Researcher: The target is a response regulator receiver domain-containing protein, with this sequence: MKVAIVDDDPSVRKALARVLATEEVETSTFASGAEFLDSLTEQIPDCLMLDLQMPGMNGLDVQLALREAGFSTPVIIITANEDSSFVKRTLEAGAIACFAKPIDIRLLLETIQRTVAGNRTQRT

The starting binder is a nanobody: QLQLVESGGGLVQAGGSLRLSCTASGSGFLMGWFRQGPGKEREFVAYILIVRGSTYYADSVKGRFTISRDNAKNTLYLQMNSLKSEDTAVYYCAALYNVGGVHHVWGKGTRVTVSS

Folding the sequences together gives this model.
Amino acid sequence: MKVAIVDDDPSVRKALARVLATEEVETSTFASGAEFLDSLTEQIPDCLMLDLQMPGMNGLDVQLALREAGFSTPVIIITANEDSSFVKRTLEAGAIACFAKPIDIRLLLETIQRTVAGNRTQRT
Amino acid sequence: QLQLVESGGGLVQAGGSLRLSCTASGSGFLMGWFRQGPGKEREFVAYILIVRGSTYYADSVKGRFTISRDNAKNTLYLQMNSLKSEDTAVYYCAALYNVGGVHHVWGKGTRVTVSS
Repeated sequence: MKVAIVDDDPSVRKALARVLATEEVETSTFASGAEFLDSLTEQIPDCLMLDLQMPGMNGLDVQLALREAGFSTPVIIITANEDSSFVKRTLEAGAIACFAKPIDIRLLLETIQRTVAGNRTQRT
Repeated sequence: QLQLVESGGGLVQAGGSLRLSCTASGSGFLMGWFRQGPGKEREFVAYILIVRGSTYYADSVKGRFTISRDNAKNTLYLQMNSLKSEDTAVYYCAALYNVGGVHHVWGKGTRVTVSS
């Protein structure tokens, strides 16, 4: 399982990458939405952890660009303000979860595990 | 197939301005400009998102260059101000396009030379 982490704060990128490494989750980190979108020429992640408040190209911009490009990659939103109208728009665009900073690591890992399980399990 | 044609390159004095254009036969989900200076690898300059129009710039051009798009003419622009000798390069229009996988589509390039 490969998770992309998009956040302009290097401390957040480093912390999330370290946490996911303890669960043997492969990660790629990006300081901007533009860097992440450009990386799609090389690899498509299984899940995207996406900061909402970024300068220039914000998290909603990135999410909508993925949709325009035809991707259904699961998106987990990370935000300093979970009660904003911005968050509502990302959920309406199809984000599967939203986490406030500072992030509850246990809940995040549980959410990632449910996402993986839901993608692989289909009872016949 | 998406085709991109650049124009507007030329010779300009340091401190001057130049506007590049890129006419496109369609659009990717992300469009922008790259450049390749003498003896250097191609480097990112600017991107614009097609849906929301949000922009992103390389640090070396921030505050000096502005990317924009005219949807009616299907034309991408790069306004370059306060030009420096290190801006001398071939400038390529680019798009990210997802047909059989995500890939760059490139124009042929337009040359910009900044003289001191």

Where do they meet?

Modeller: Mainly on a helical face of the target, where hydrophobic Ala34, Leu37, Leu40 and Ala69, with loop residues Met57 and Phe71, lie among acidic Asp38, Asp61 and Glu68. All structures and outcomes here are computed predictions, not measurements. Numbering runs sequentially along each chain, without an antibody scheme. Each round starts from the parent, the best design so far.

Researcher: What do the binder replacements F29W and L96F do in round 1?

Modeller: They are predicted to destabilize the complex severely, so the parent stays. Binder Phe29 rests against target Glu68 and Ala69, while Leu96 grazes target Leu37, Asp38 and Thr41. The variant has no reliable pose, so crowding by the larger rings is only a guess.

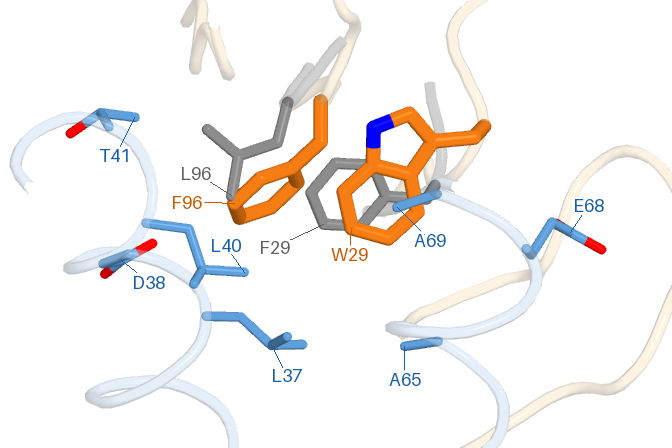
F29W and L96F near target Leu37, Asp38 and Ala69, with old side chains gray, new ones orange and target residues blue. These views use one predicted model apiece and draw its polar contacts as dashes; the text goes by what most predictions agree on, which may be fewer bonds.

Researcher: Round 2 brings R52A and Y56Q.

Modeller: This pair is predicted to stabilize the complex greatly and makes the new parent. Binder Arg52 forms a salt bridge with target Asp61 but lies near the target's positive Arg89; alanine sheds both the bridge and that possible repulsion. Gln56 keeps tyrosine's contact with target Ala34, and binder Ser54 gains packing against target Met57. Neither replacement can be credited alone.

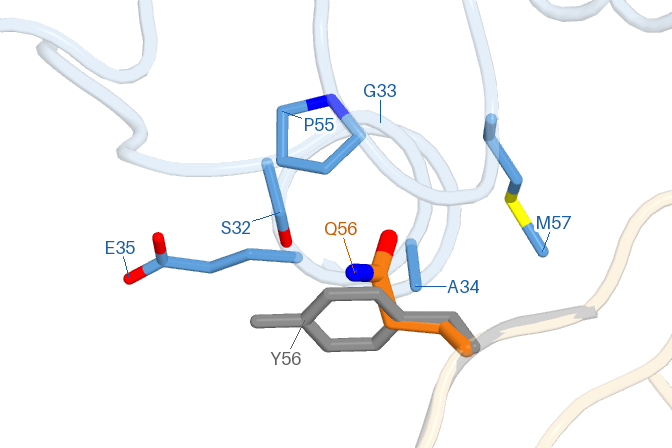
Y56Q beside target Ser32, Ala34 and Met57.

Researcher: And A52K with N98L in round 3?

Modeller: Strong destabilization is predicted, and neither is kept. Binder Asn98 hydrogen-bonds to the backbone of target Ala69, which a leucine side chain cannot do. That loss may matter, though the variant cannot be placed with confidence.

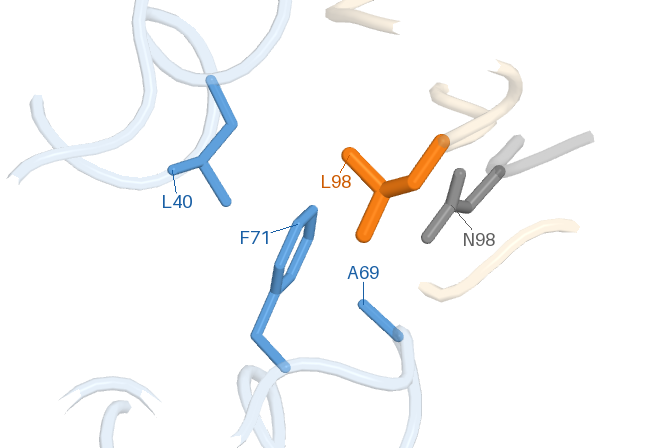
N98L overlaid on the parent's pose, near target Ala69 and Phe71.

Researcher: How do S54K and V102I fare in round 4?

Modeller: They are predicted to destabilize the complex and are dropped. Lys54 trades serine's hydrogen bond to target Asp61 for a salt bridge and loses target Met57. Ile102 touches target Leu40, Thr41 and Phe71 just as valine does. A charge pair may be no substitute for a small, well-placed hydroxyl.

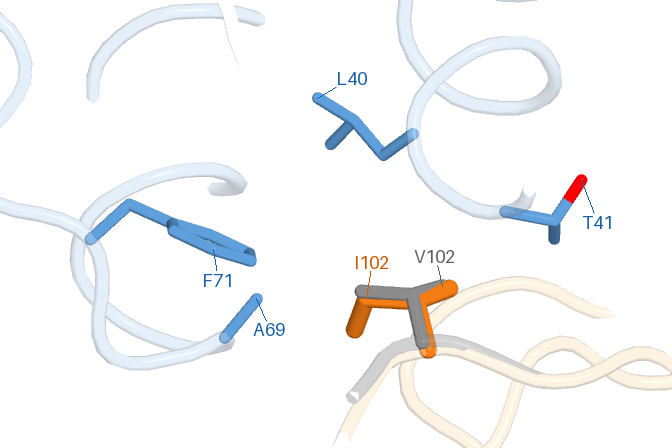
V102I among target Leu40, Thr41 and Phe71.

Researcher: Round 5 pairs I50V with A52R.

Modeller: The prediction is a more stable complex, and both carry forward. Arg52 regains the salt bridge to target Asp61 and lies against target Leu64, while Val50 gives up only a glancing contact with target Glu68. This suggests that removing arginine was not what helped in round 2.

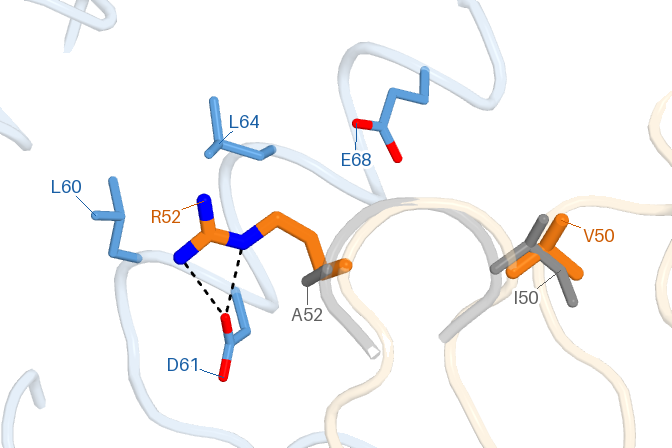
A52R and I50V with target Asp61, Leu64 and Glu68.

Researcher: What about F29I and Y47T in round 6?

Modeller: They are predicted to destabilize the complex sharply, so the parent holds. Ile29 still meets target Ala69, but Thr47 loses tyrosine's packing and hydrogen bond with target Asp38, probably for lack of reach. Binder Leu30 also comes away from target Leu37, and new packing by binder Leu96 and His104 apparently does not compensate.

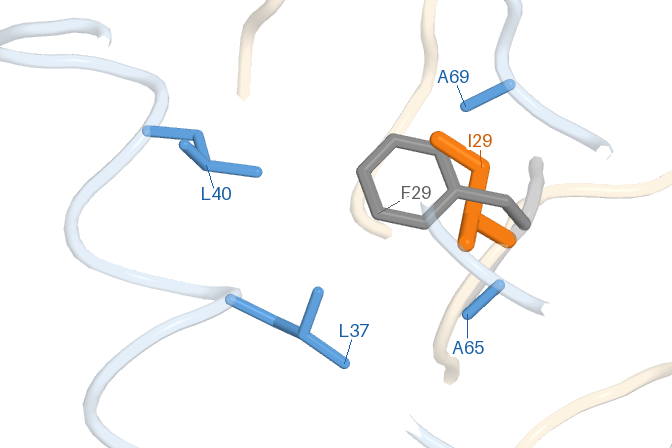
F29I near target Ala65 and Ala69.

Researcher: Round 7 has Y47W and Q56R.

Modeller: A far less stable complex is predicted, and both are discarded. In the parent, Tyr47 engages target Ala34 and Asp38, and Gln56 sits against target Ser32 and Ala34. Tryptophan is bulkier and lacks tyrosine's hydroxyl, a plausible problem, but no trustworthy pose emerges.

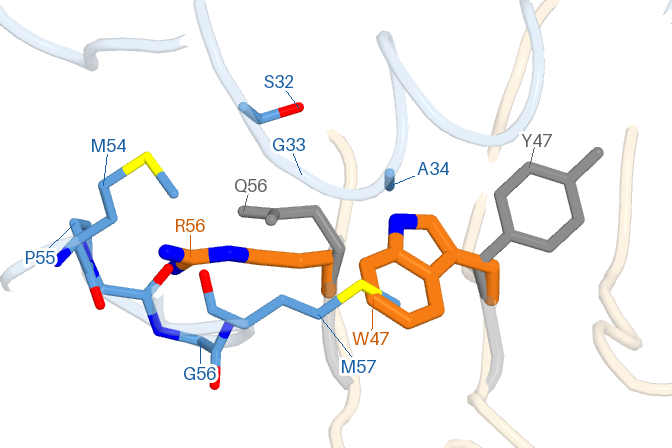
Q56R and Y47W overlaid on the parent's pose, near target Ser32, Ala34 and Met57.

Researcher: What follows from L30M and V51K in round 8?

Modeller: Together they are predicted to stabilize the complex, and they join the parent. Flexible Met30 keeps leucine's contact with target Leu37 and also reaches Ala34. Lys51 lies against target Glu68 as valine does; its charge may suit that acid, although no salt bridge appears. Binder Arg52 adds packing against target Asp61.

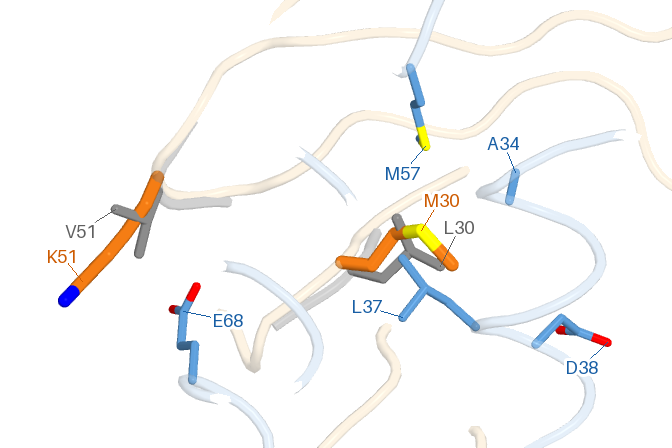
L30M and V51K with target Ala34, Leu37 and Glu68.

Researcher: Round 9 combines Y47W and L96D.

Modeller: That is predicted to destabilize the complex greatly, leaving the parent unchanged. Binder Leu96 rests on target Asp38, so aspartate there could bring like charges together, and the Tyr47 hydroxyl is lost again. Without a dependable pose, both reasons are inferences.

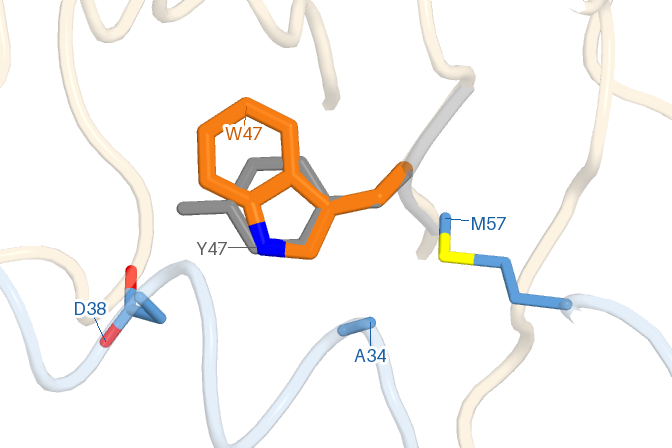
Y47W overlaid on the parent's pose, beside target Ala34, Asp38 and Met57.

Researcher: And Q56Y with N98R in round 10?

Modeller: Predicted stability falls, so neither stays. Tyr56 touches target Ser32 and Ala34, like glutamine. Arg98 keeps the backbone hydrogen bond to target Ala69, bonds to the Gly70 backbone too and leans on Phe71. These richer contacts do not explain the decline.

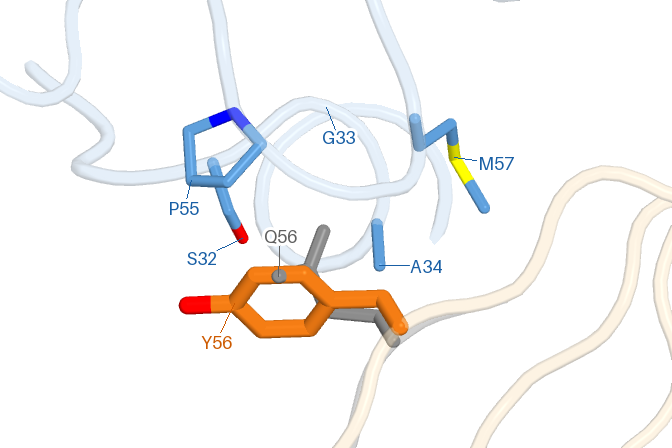
Q56Y next to target Ser32 and Ala34.

Researcher: Round 11 makes L49T and K51Q.

Modeller: These are predicted to destabilize the complex heavily and are set aside. Binder Leu49 spans target Met57, Asp61 and Ala65, whereas the smaller, polar threonine retains only Met57. Gln51 makes a backbone hydrogen bond with target Glu68 but lacks lysine's charge. Thinner packing, lost attraction or both could be responsible.

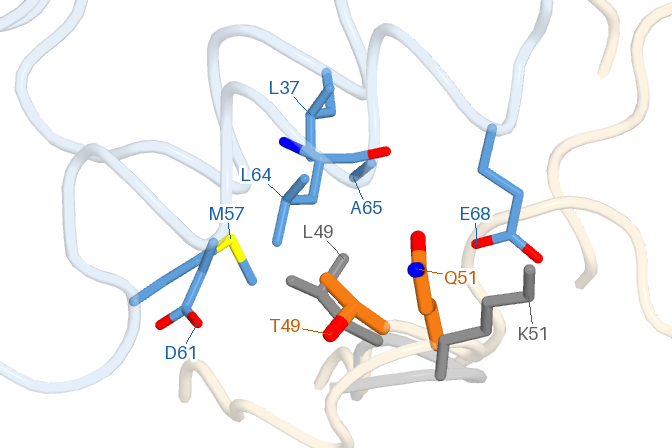
L49T and K51Q with target Met57, Asp61, Ala65 and Glu68.

Researcher: What happens with F29I and N98W in round 12?

Modeller: A large destabilization is predicted, so the parent remains. The pair removes the ring lying on target Glu68 and Ala69 and the amide bonded to the Ala69 backbone. That may undermine this edge of the site, but the variant's placement is uncertain.

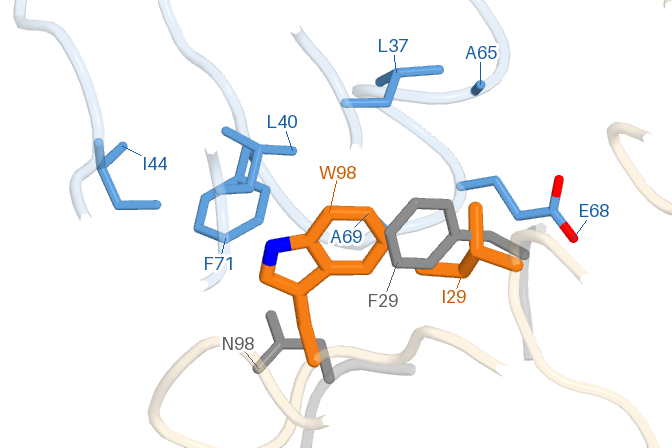
F29I and N98W overlaid on the parent's pose, near target Glu68, Ala69 and Phe71.

Researcher: Round 13 introduces S54Q and L96Q.

Modeller: They are predicted to destabilize the complex severely, and neither carries forward. Binder Ser54 fits against target Met57 and hydrogen-bonds to Asp61, where glutamine may be too long. Gln96 puts a polar group where leucine meets target Asp38. There is no reliable pose to check either idea against.

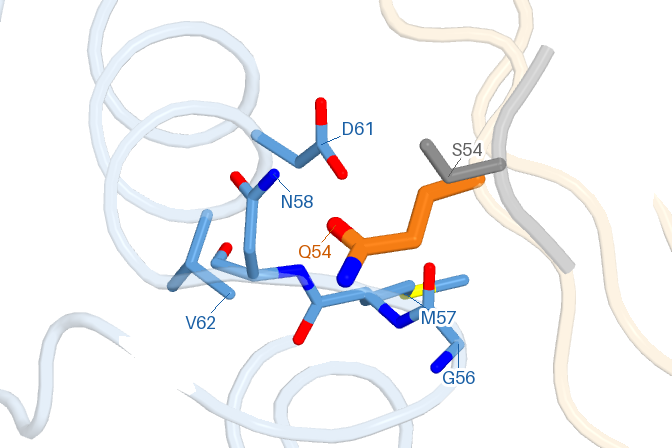
S54Q overlaid on the parent's pose, beside target Met57 and Asp61.

Researcher: How about M30Y and V99A in round 14?

Modeller: The complex is predicted to be much less stable, so the parent stands. Binder Val99 has no consistent target contact, which casts suspicion on Tyr30: a rigid ring may not fit where methionine meets target Ala34 and Leu37. The variant's own contacts are unresolved.

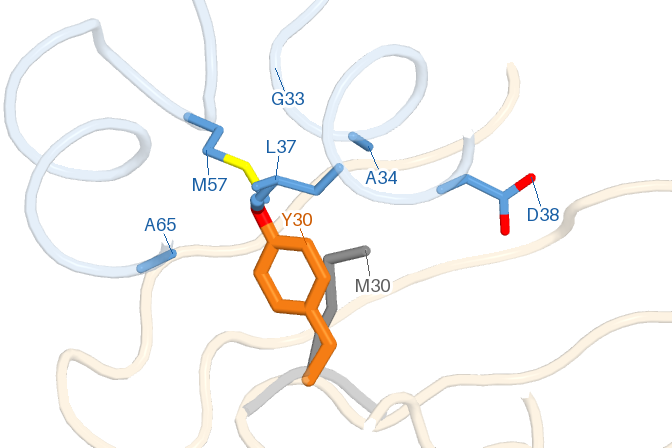
M30Y near target Ala34, Leu37 and Met57.

Researcher: Round 15 takes M30Y with L49V.

Modeller: This too is predicted to destabilize the complex strongly and is dropped. No convincing pose forms. The shared tyrosine looks more suspect, though the shorter Val49 could also lose some of leucine's reach across target Met57, Asp61 and Ala65.

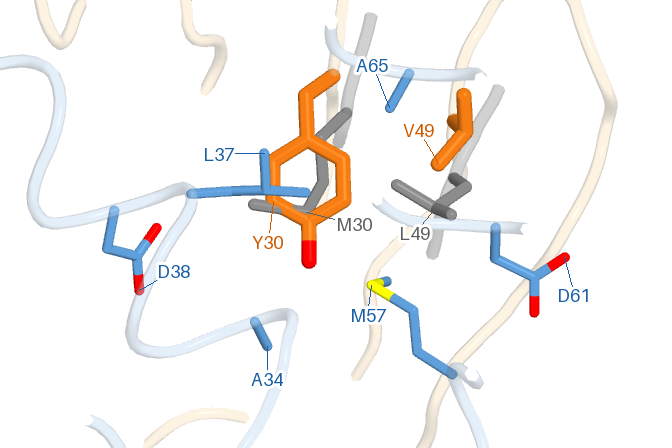
M30Y and L49V with target Leu37, Met57 and Ala65.

Researcher: And L49F with N98M in round 16?

Modeller: Predicted stability drops steeply, and the parent is retained. Phenylalanine may overfill leucine's space by target Met57 and Ala65, and methionine cannot reproduce asparagine's hydrogen bond to target Ala69. The pose is too doubtful to confirm either.

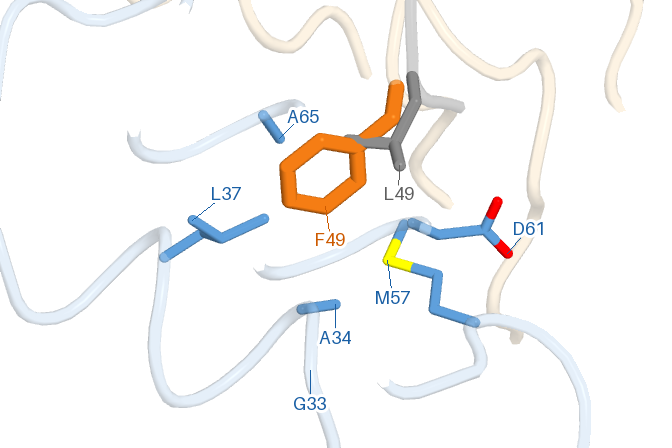
L49F overlaid on the parent's pose, near target Met57, Asp61 and Ala65.

Researcher: Round 17 pairs R52A with S54N.

Modeller: They are predicted to destabilize the complex greatly, so neither is adopted. Ala52 loses arginine's salt bridge to target Asp61 and its packing against Leu64. Asn54 preserves serine's contacts and adds a hydrogen bond to the target's Gly56 backbone, making the missing arginine the likelier cost in this parent.

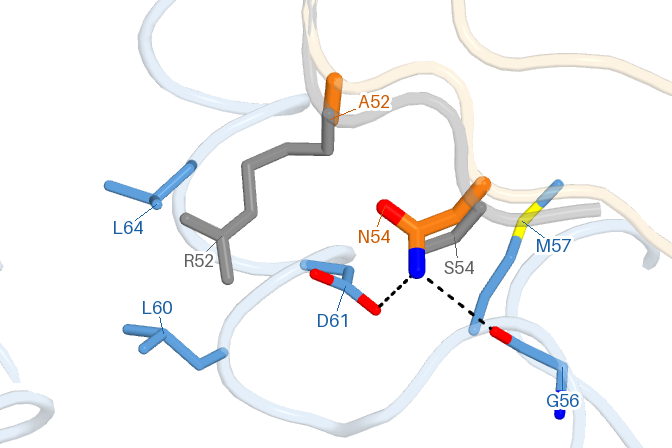
S54N and R52A with target Gly56, Asp61 and Leu64.

Researcher: What do M30V and S54N give in round 18?

Modeller: Destabilization is predicted, and the parent stays. Short Val30 loses target Ala34 and only brushes Leu37. Asn54 again bonds to target Gly56 and Asp61 but leaves Met57, while binder Leu96 shifts from target Asp38 to Leu37. The added hydrogen bond seems not to repay the lost packing.

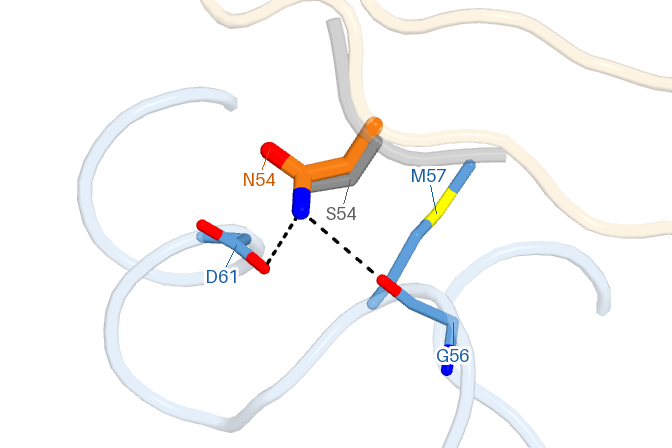
S54N beside target Gly56, Met57 and Asp61.

Researcher: Which design comes out best overall?

Modeller: The one from round 8, predicted to form a far more stable complex than the start. It carries L30M, I50V, V51K and Y56Q, with Arg52 restored: QLQLVESGGGLVQAGGSLRLSCTASGSGFMMGWFRQGPGKEREFVAYILVKRGSTQYADSVKGRFTISRDNAKNTLYLQMNSLKSEDTAVYYCAALYNVGGVHHVWGKGTRVTVSS

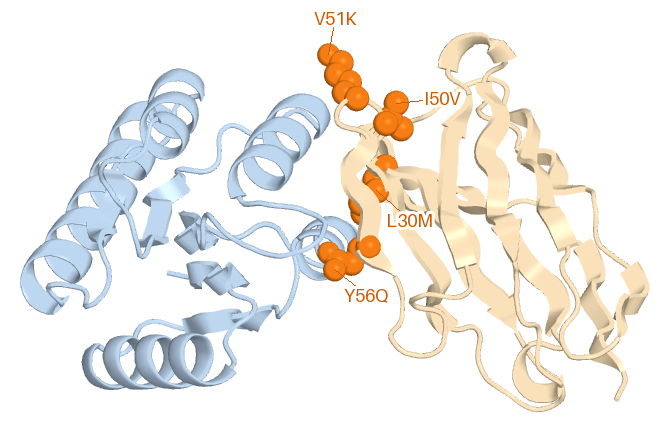
The whole final complex, with the target pale blue, the binder pale orange and side chains that differ from the start as orange spheres.

Researcher: So what does this target want from a binder?

Modeller: The replacements come in pairs, so individual preferences are inferred. For the target's hydrophobic surface, the predictions favor aromatic Phe29 on Ala69, flexible Met30 on Ala34 and Leu37, medium-sized Leu49 on Met57 and Ala65, and compact Val102 on Leu40 and Phe71.

They also favor partners for the target's acids: binder Tyr47 and His104 hydrogen-bonding to Asp38 with Leu96 alongside, Arg52 and small Ser54 at Asp61, and Lys51 by Glu68. Amides suit the edges, with Gln56 near target Ser32 and Asn98 at the target's Ala69 backbone.

The predictions disfavor variants with rings at binder positions 30 or 49, shorter side chains there, substitutes for Phe29, Tyr47 or Leu96, or larger residues at 54 and 98, even when these add a hydrogen bond or salt bridge.